The target was a PEGA domain-containing protein from unclassified Acidobacteriota, possibly a single domain of it.

Target sequence: MKLSPRLALAVLPALVLAVGGCRQHAWDGECDAVVLNTSQCAVTVFVDGWEAVTVEPDRTRTVDNIGSGRHILESKDPTGRLLERRYIELRGGEDYYWHIDSCAPQ

Starting nanobody, numbered sequentially like the target: QVQLVESGGGLVQAGGSLRLSCAASGFTNKHAFVYWYRQAPGKEREWVAAIPIRGPYTEYADSVKGRFTISRDNAKNTVYLQMNSLKPEDTAVYYCYVDLDKEYWGQGTQVTVSA

A model of the two together, with the target as the first chain:
Amino acid sequence: MKLSPRLALAVLPALVLAVGGCRQHAWDGECDAVVLNTSQCAVTVFVDGWEAVTVEPDRTRTVDNIGSGRHILESKDPTGRLLERRYIELRGGEDYYWHIDSCAPQ
Amino acid sequence: QVQLVESGGGLVQAGGSLRLSCAASGFTNKHAFVYWYRQAPGKEREWVAAIPIRGPYTEYADSVKGRFTISRDNAKNTVYLQMNSLKPEDTAVYYCYVDLDKEYWGQGTQVTVSA
Repeated sequence: MKLSPRLALAVLPALVLAVGGCRQHAWDGECDAVVLNTSQCAVTVFVDGWEAVTVEPDRTRTVDNIGSGRHILESKDPTGRLLERRYIELRGGEDYYWHIDSCAPQ
Repeated sequence: QVQLVESGGGLVQAGGSLRLSCAASGFTNKHAFVYWYRQAPGKEREWVAAIPIRGPYTEYADSVKGRFTISRDNAKNTVYLQMNSLKPEDTAVYYCYVDLDKEYWGQGTQVTVSA
């Protein structure tokens, strides 16, 4: 087929679809969470219970490729104390910005 | 190569305004942020504001919310800090900063707010 997949798939090229700030690749779920730490302590971020990244003071880190849908984000200080838990819902194409400016439990 | 050059500092009376500029070039990281920090004599450097090079997001320290506005002009590779309603406690050297493969700091620009 000269391209039939075109048809096929051609791709909905269009694709698509586009949707907001995530990569629009449906099968890999490319929403990102961007964490800015302007507090005075390192903060470890967990996504859906899994340790994702530790962000030192004055640094910005990205947790790439969080699927769309509902997520639980948690932050902990260097002693393992929970600072904040957030329940978020991401649409495909959506990036999440999380500014952490305190080392106190929220 | 990464370059950060601040300008626009000066002497101003309390209640006045200044606009700082940071010519910020040499990087294209997807989620890179340009920050403003300031350091008053004898004090630790403190964060003031942040803006990413892409997207409509901004953050401010509580001490400056409502008085300072960070913005960018990507065509000029420049980030601005509009400072209004200035107070003597805003007196400091203001630095722009970018966190990439390592920390990059500009040389700083002095802001002095007289009573």

All structures and binding effects here were model predictions, and experiments might show something different.

The first step combined Y57R in CDR2 with Y97F in CDR3, and predicted binding deteriorated sharply from the starting baseline. The binder's Tyr57 had rested against the target's Leu36 and Tyr97, while the binder's own Tyr97 had hydrogen-bonded to the backbone of target Asp58. Arginine put a charge beside a nonpolar patch, and phenylalanine lacked the hydroxyl for that bond. The variant could not be placed reliably on the target, and either change could have been responsible.

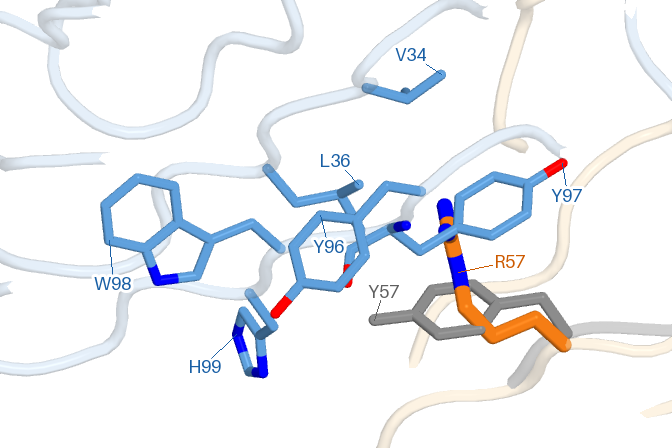
Y57R laid onto the earlier design's pose near target Leu36 and Tyr97, with the old side chain gray, the new one orange and target residues blue. Here and below, any dashes link polar atoms that lie close in one sampled model; the text goes by what most predictions agree on, which may be fewer bonds.

The E103R variant showed far better predicted binding and became the baseline. In CDR3, the binder's Glu103 had lain against target Arg59. Arginine kept that contact, despite the like charges, and added a hydrogen bond to the backbone of target Pro57. The binder's Tyr97 also settled against target Asp58, and its Leu100 formed a backbone hydrogen bond to target Arg59. Removing an acid from the neighborhood of the target's Glu56 and Asp58 may have helped.

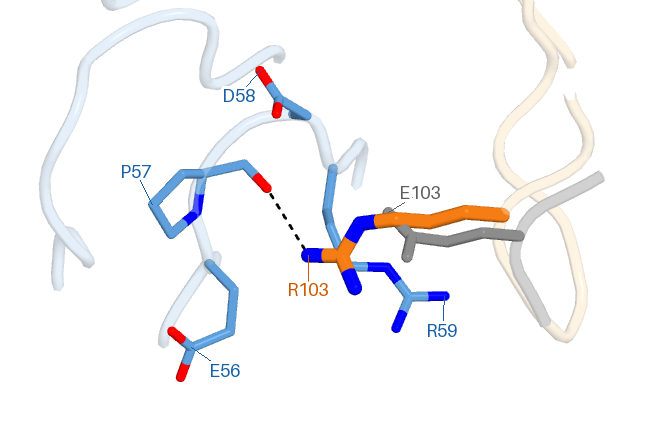
E103R beside target Glu56, Pro57, Asp58 and Arg59.

The variant with D99V and R103K was predicted to bind far worse and was dropped. The binder's Asp99, in CDR3, had formed salt bridges with target Arg59 and Arg61 and a hydrogen bond to the backbone of target Thr60. A valine side chain could supply none of these, whereas lysine at least kept the charge of binder Arg103. That made D99V the likelier cause, although the changes were not separated and no dependable pose emerged.

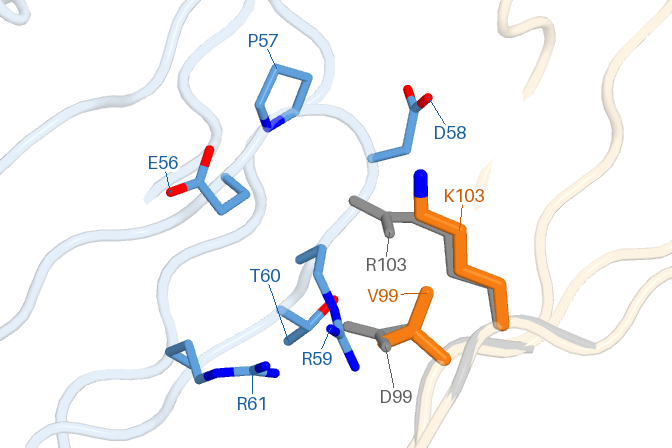
D99V and R103K laid onto the earlier design's pose, near target Pro57, Arg59, Thr60 and Arg61.

The binder was next changed by D99H and L100V, and a large impairment of predicted binding followed. Histidine replaced the binder's Asp99 with a bulkier, mostly neutral ring, a poor partner for the target's Arg59 and Arg61. Binder Leu100 had bonded to target Arg59 through its backbone, which valine could in principle do too. The lost charge was a plausible cause, but the pose was too uncertain to tell.

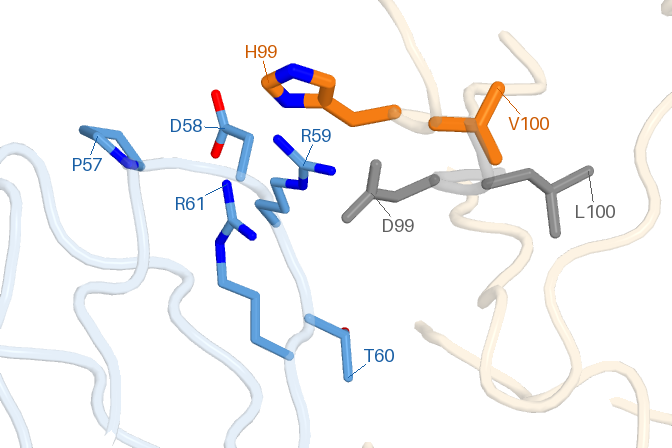
D99H and L100V near target Arg59, Thr60 and Arg61.

After D99E, modelled binding moved far below the baseline. The binder's Glu99 kept the salt bridges to target Arg59 and Arg61 and the hydrogen bond to the target's Thr60 backbone. Only the backbone bond from binder Leu100 to target Arg59 disappeared, which hardly explained so large a fall. The extra methylene may have strained the loop, suggesting that length mattered here as well as charge.

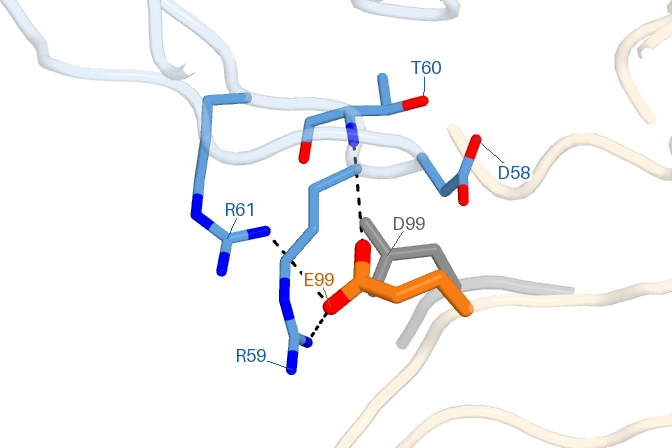
D99E beside target Arg59, Thr60 and Arg61.

The next step paired Y97R with R103W, and predicted binding deteriorated greatly. The binder's Tyr97 had lain against target Asp58 and bonded to its backbone, and binder Arg103 had bonded to the backbone of target Pro57. Arginine at 97 might have paired with the target's aspartate, but it gave up the flat ring, while tryptophan added rigid bulk at 103. With no trustworthy pose, the two effects could not be disentangled.

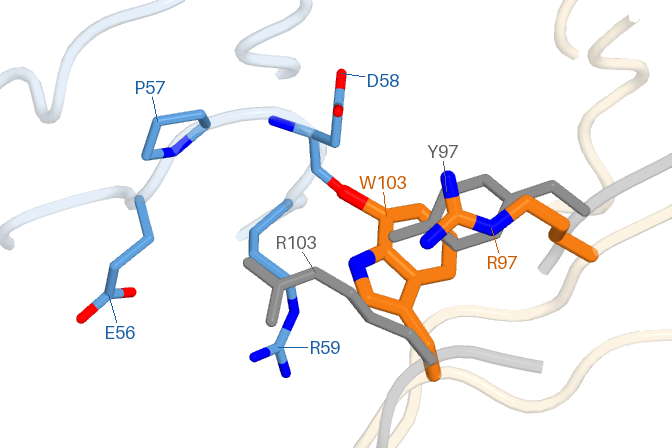
R103W and Y97R near target Pro57, Asp58 and Arg59.

The variant carrying F33V and Y35I, both in CDR1, showed better predicted binding and became the baseline. The binder's Phe33 had pressed against target Leu36 and Tyr97, whereas valine only grazed target Val34, Leu36 and Thr60. Binder Ile35 kept the tyrosine's contact with target Leu36 but lost its hydrogen bond to target Thr60. Elsewhere, binder His31 closed on target Asp32, and binder Trp47 met and hydrogen-bonded to target Asp101, while the Leu100 backbone bond to the target was lost. Less bulk may have let the binder sit differently against the target's strands, though this step alone could not credit either change.

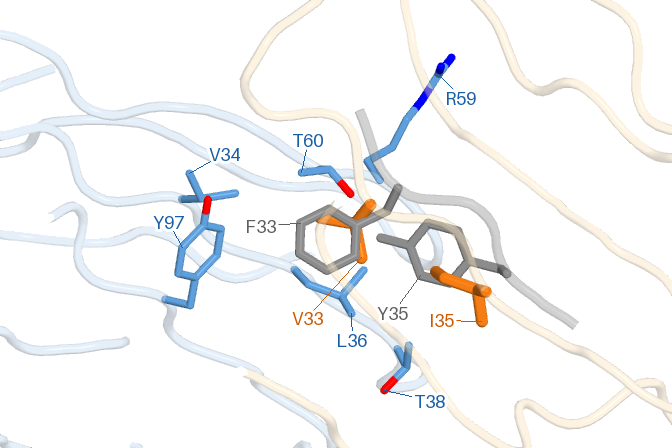
F33V and Y35I facing target Val34, Leu36, Thr60 and Tyr97.

The D101E variant brought no predicted gain or loss and was not kept. Aspartate and glutamate at this CDR3 position of the binder both merely brushed target Arg59, so the extra length probably had little to act on. A new contact between binder His31 and target Asp95 made no evident difference.

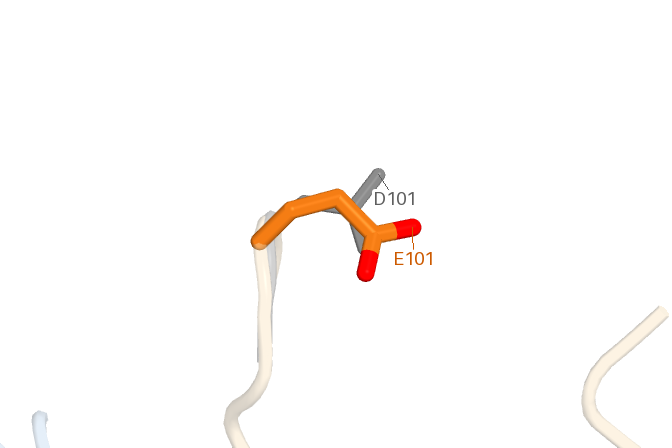
D101E, with no target residue close enough to be drawn.

The binder was then changed by Y97S and D101L, and predicted binding was heavily impaired. Serine kept a hydroxyl at binder position 97 but seemed too short to reach target Asp58, and it made no lasting contact. The binder's Leu100 and Leu101 formed backbone bonds to target Arg59, and its Arg103 switched from the backbone of target Pro57 to that of Asp58. Meanwhile, binder Tyr37 stopped resting against target Asp58, and binder Asp99 lost its salt bridge to target Arg61. Removing the tyrosine probably unsettled this region, although D101L could have contributed.

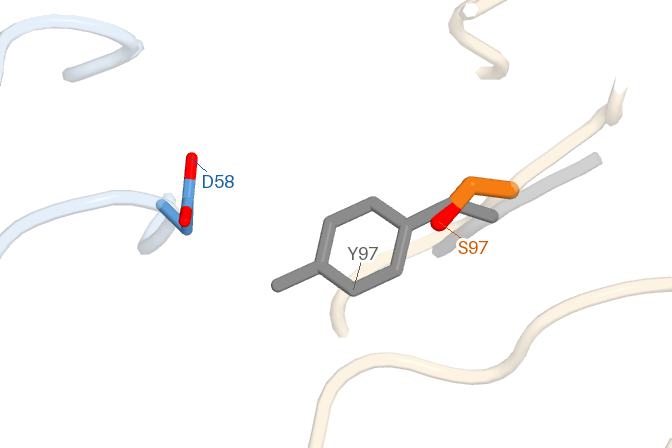
Y97S near target Asp58.

With I35Y, modelled binding moved upward, and this variant became the baseline. Where isoleucine had touched only target Leu36, the binder's restored Tyr35 also reached target Thr38 and regained the hydrogen bond to target Thr60. Binder Val33 now sat firmly against target Leu36 and Thr60. These gains apparently outweighed the lost hydrogen bonds from binder Trp47 to target Asp101 and from binder Glu59 to target His99. The design now differed from the E103R baseline only by F33V, which identified valine as the helpful half of the earlier pair.

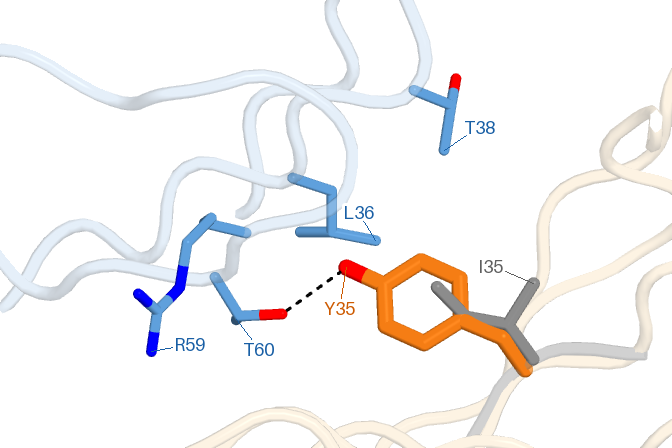
I35Y among target Leu36, Thr38 and Thr60.

The following step was L100I, and predicted binding stayed about the same, so the baseline stood. The binder's Leu100 had only skimmed target Arg59 and Arg61, and isoleucine skimmed Arg61 alone. Moving the branch of a side chain so peripheral seemed to matter little.

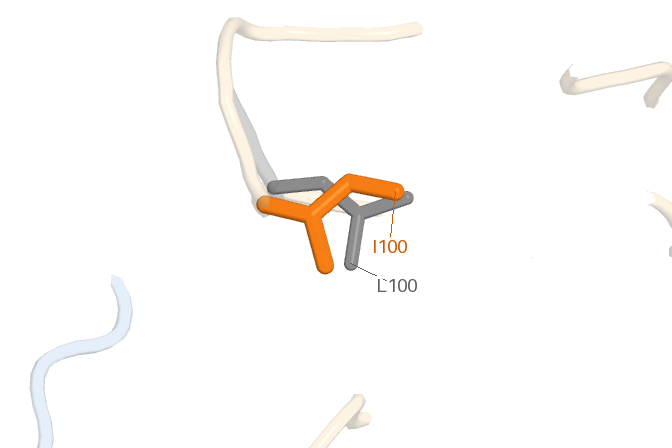
L100I, with no target residue near enough to be shown.

The R103Q variant showed essentially unchanged predicted binding and was not adopted. The binder's Gln103 still lay against target Arg59. It lost the hydrogen bond to the backbone of target Pro57, but also removed the like-charge pairing with Arg59, and these effects may have cancelled. Since a neutral residue served as well, the earlier gain from E103R may have owed more to losing glutamate than to adding a positive charge.

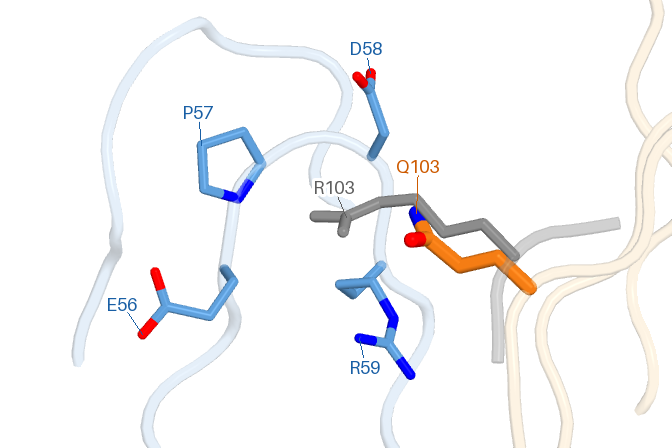
R103Q beside target Pro57, Asp58 and Arg59.

The Y97A variant was predicted to bind far worse and was set aside. Alanine at binder position 97 lost both the ring contact with target Asp58 and the hydrogen bond to its backbone. The effect spread, as the binder's Val33, Tyr35 and Trp47 drew away from target Thr60, Thr38 and Asp101 respectively, although binder Tyr57 gained contact with target Leu36. This lone change suggested that the binder's Tyr97 helped seat the wider interface.

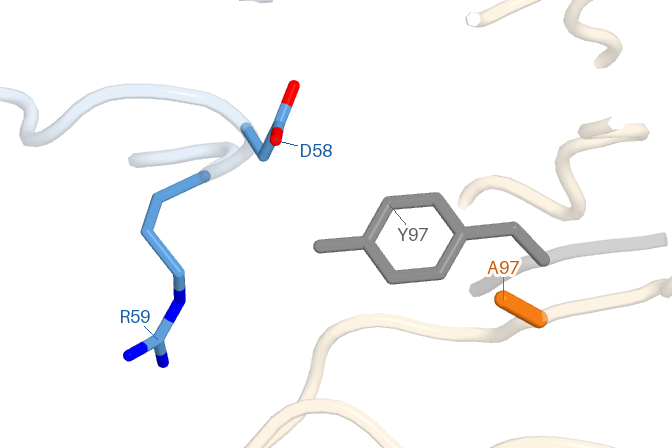
Y97A near target Asp58 and Arg59.

The binder was changed by L100W, and a plain impairment of predicted binding followed, leaving the baseline in place. Like leucine, the binder's Trp100 made only glancing contact with target Arg59 and Arg61, so the contacts did not explain the decline. The large ring may have disturbed CDR3 while finding no surface to bury against.

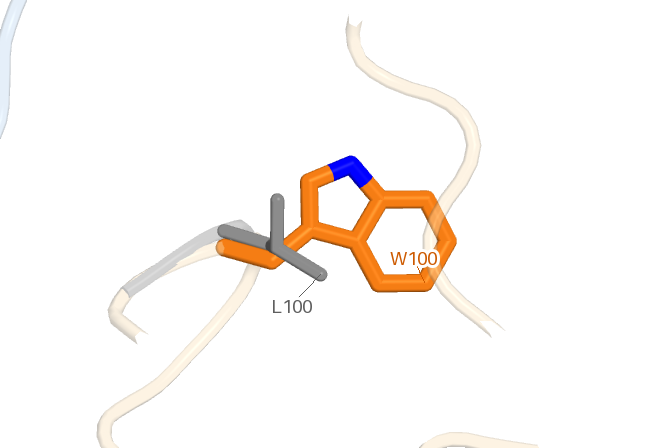
L100W, with no target residue within drawing range.

After Y97M, modelled binding fell far below the baseline. The binder's Met97 scarcely reached target Asp58 and had no hydroxyl for its backbone, and binder Trp47 lost contact with target Asp101. New links appeared from binder Lys30 to target Asp28, from the binder's Asp101 backbone to target Arg59, and from binder Arg103 to target Asp58, but they did not compensate. A long, flexible nonpolar chain seemed no substitute for tyrosine's ring and hydroxyl.

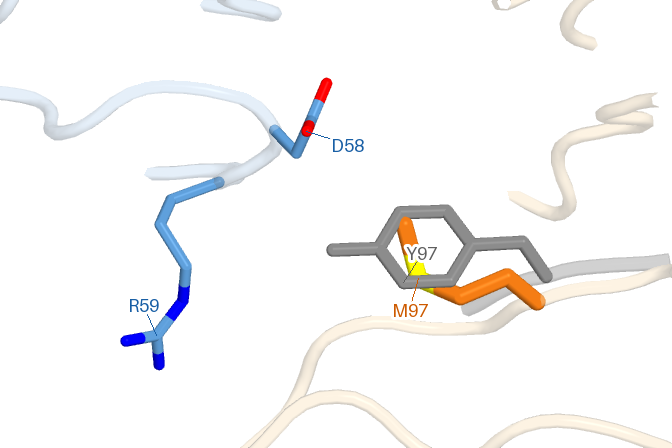
Y97M near target Asp58 and Arg59.

A further step combined D99N with K102W, and predicted binding deteriorated steeply. The binder's Asn99 still lay against target Arg59 and bonded to the backbone of target Thr60, but the salt bridges to target Arg59 and Arg61 were gone. Binder Lys102 had only grazed target Arg59, and tryptophan found no steady partner. The binder's Leu100 gained contacts with target Arg59 and Thr60, and its Tyr57 with target Leu36, while its Trp47 left target Asp101. The lost charge was the likelier cause, though K102W was not tested alone.

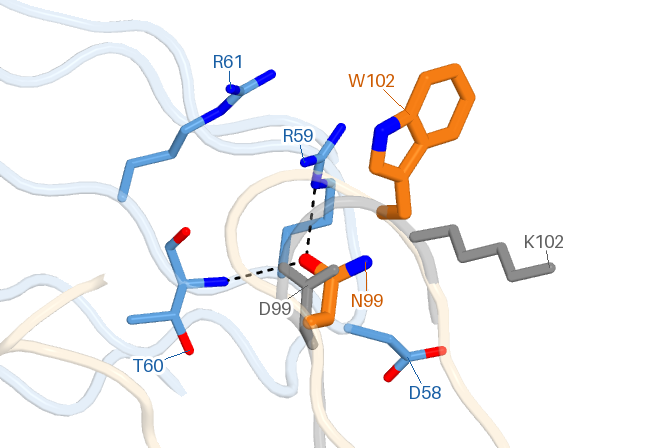
D99N and K102W near target Arg59, Thr60 and Arg61.

The best design overall carried F33V and E103R. It had a confidently modelled interface and was predicted to bind far better than the starting nanobody.

Final sequence: QVQLVESGGGLVQAGGSLRLSCAASGFTNKHAVVYWYRQAPGKEREWVAAIPIRGPYTEYADSVKGRFTISRDNAKNTVYLQMNSLKPEDTAVYYCYVDLDKRYWGQGTQVTVSA

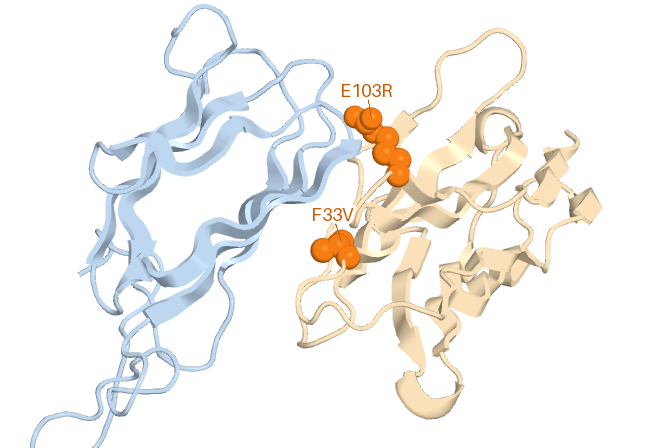
The final complex, with the target pale blue, the binder pale orange and the side chains that differ from the start as orange spheres.

The predictions favored a binder that gripped the target's strand from Asp58 to Arg61. At binder position 97 they called for tyrosine, with its ring against target Asp58 and a hydrogen bond to that residue's backbone. At 99 they called for aspartate, short and negative, pairing with target Arg59 and Arg61. Every variant that replaced either residue fared far worse, even the conservative D99E. At binder position 103, arginine was favored over glutamate, and glutamine did about as well as arginine.

Against target Leu36 and Thr60, the predictions preferred a small valine to phenylalanine at binder position 33, beside a hydrogen-bonding tyrosine rather than isoleucine at 35. Further modelled support, never tested by single changes, came from binder His31 at target Asp32 and Asp95, binder Tyr37 and Arg45 at target Asp58, binder Trp47 and Glu59 at target His99, and binder Pro52 and Tyr57 at target Tyr97. The binder's peripheral positions 100 and 101 tolerated conservative swaps without predicted gain, while the bulk of tryptophan at 100 was best avoided.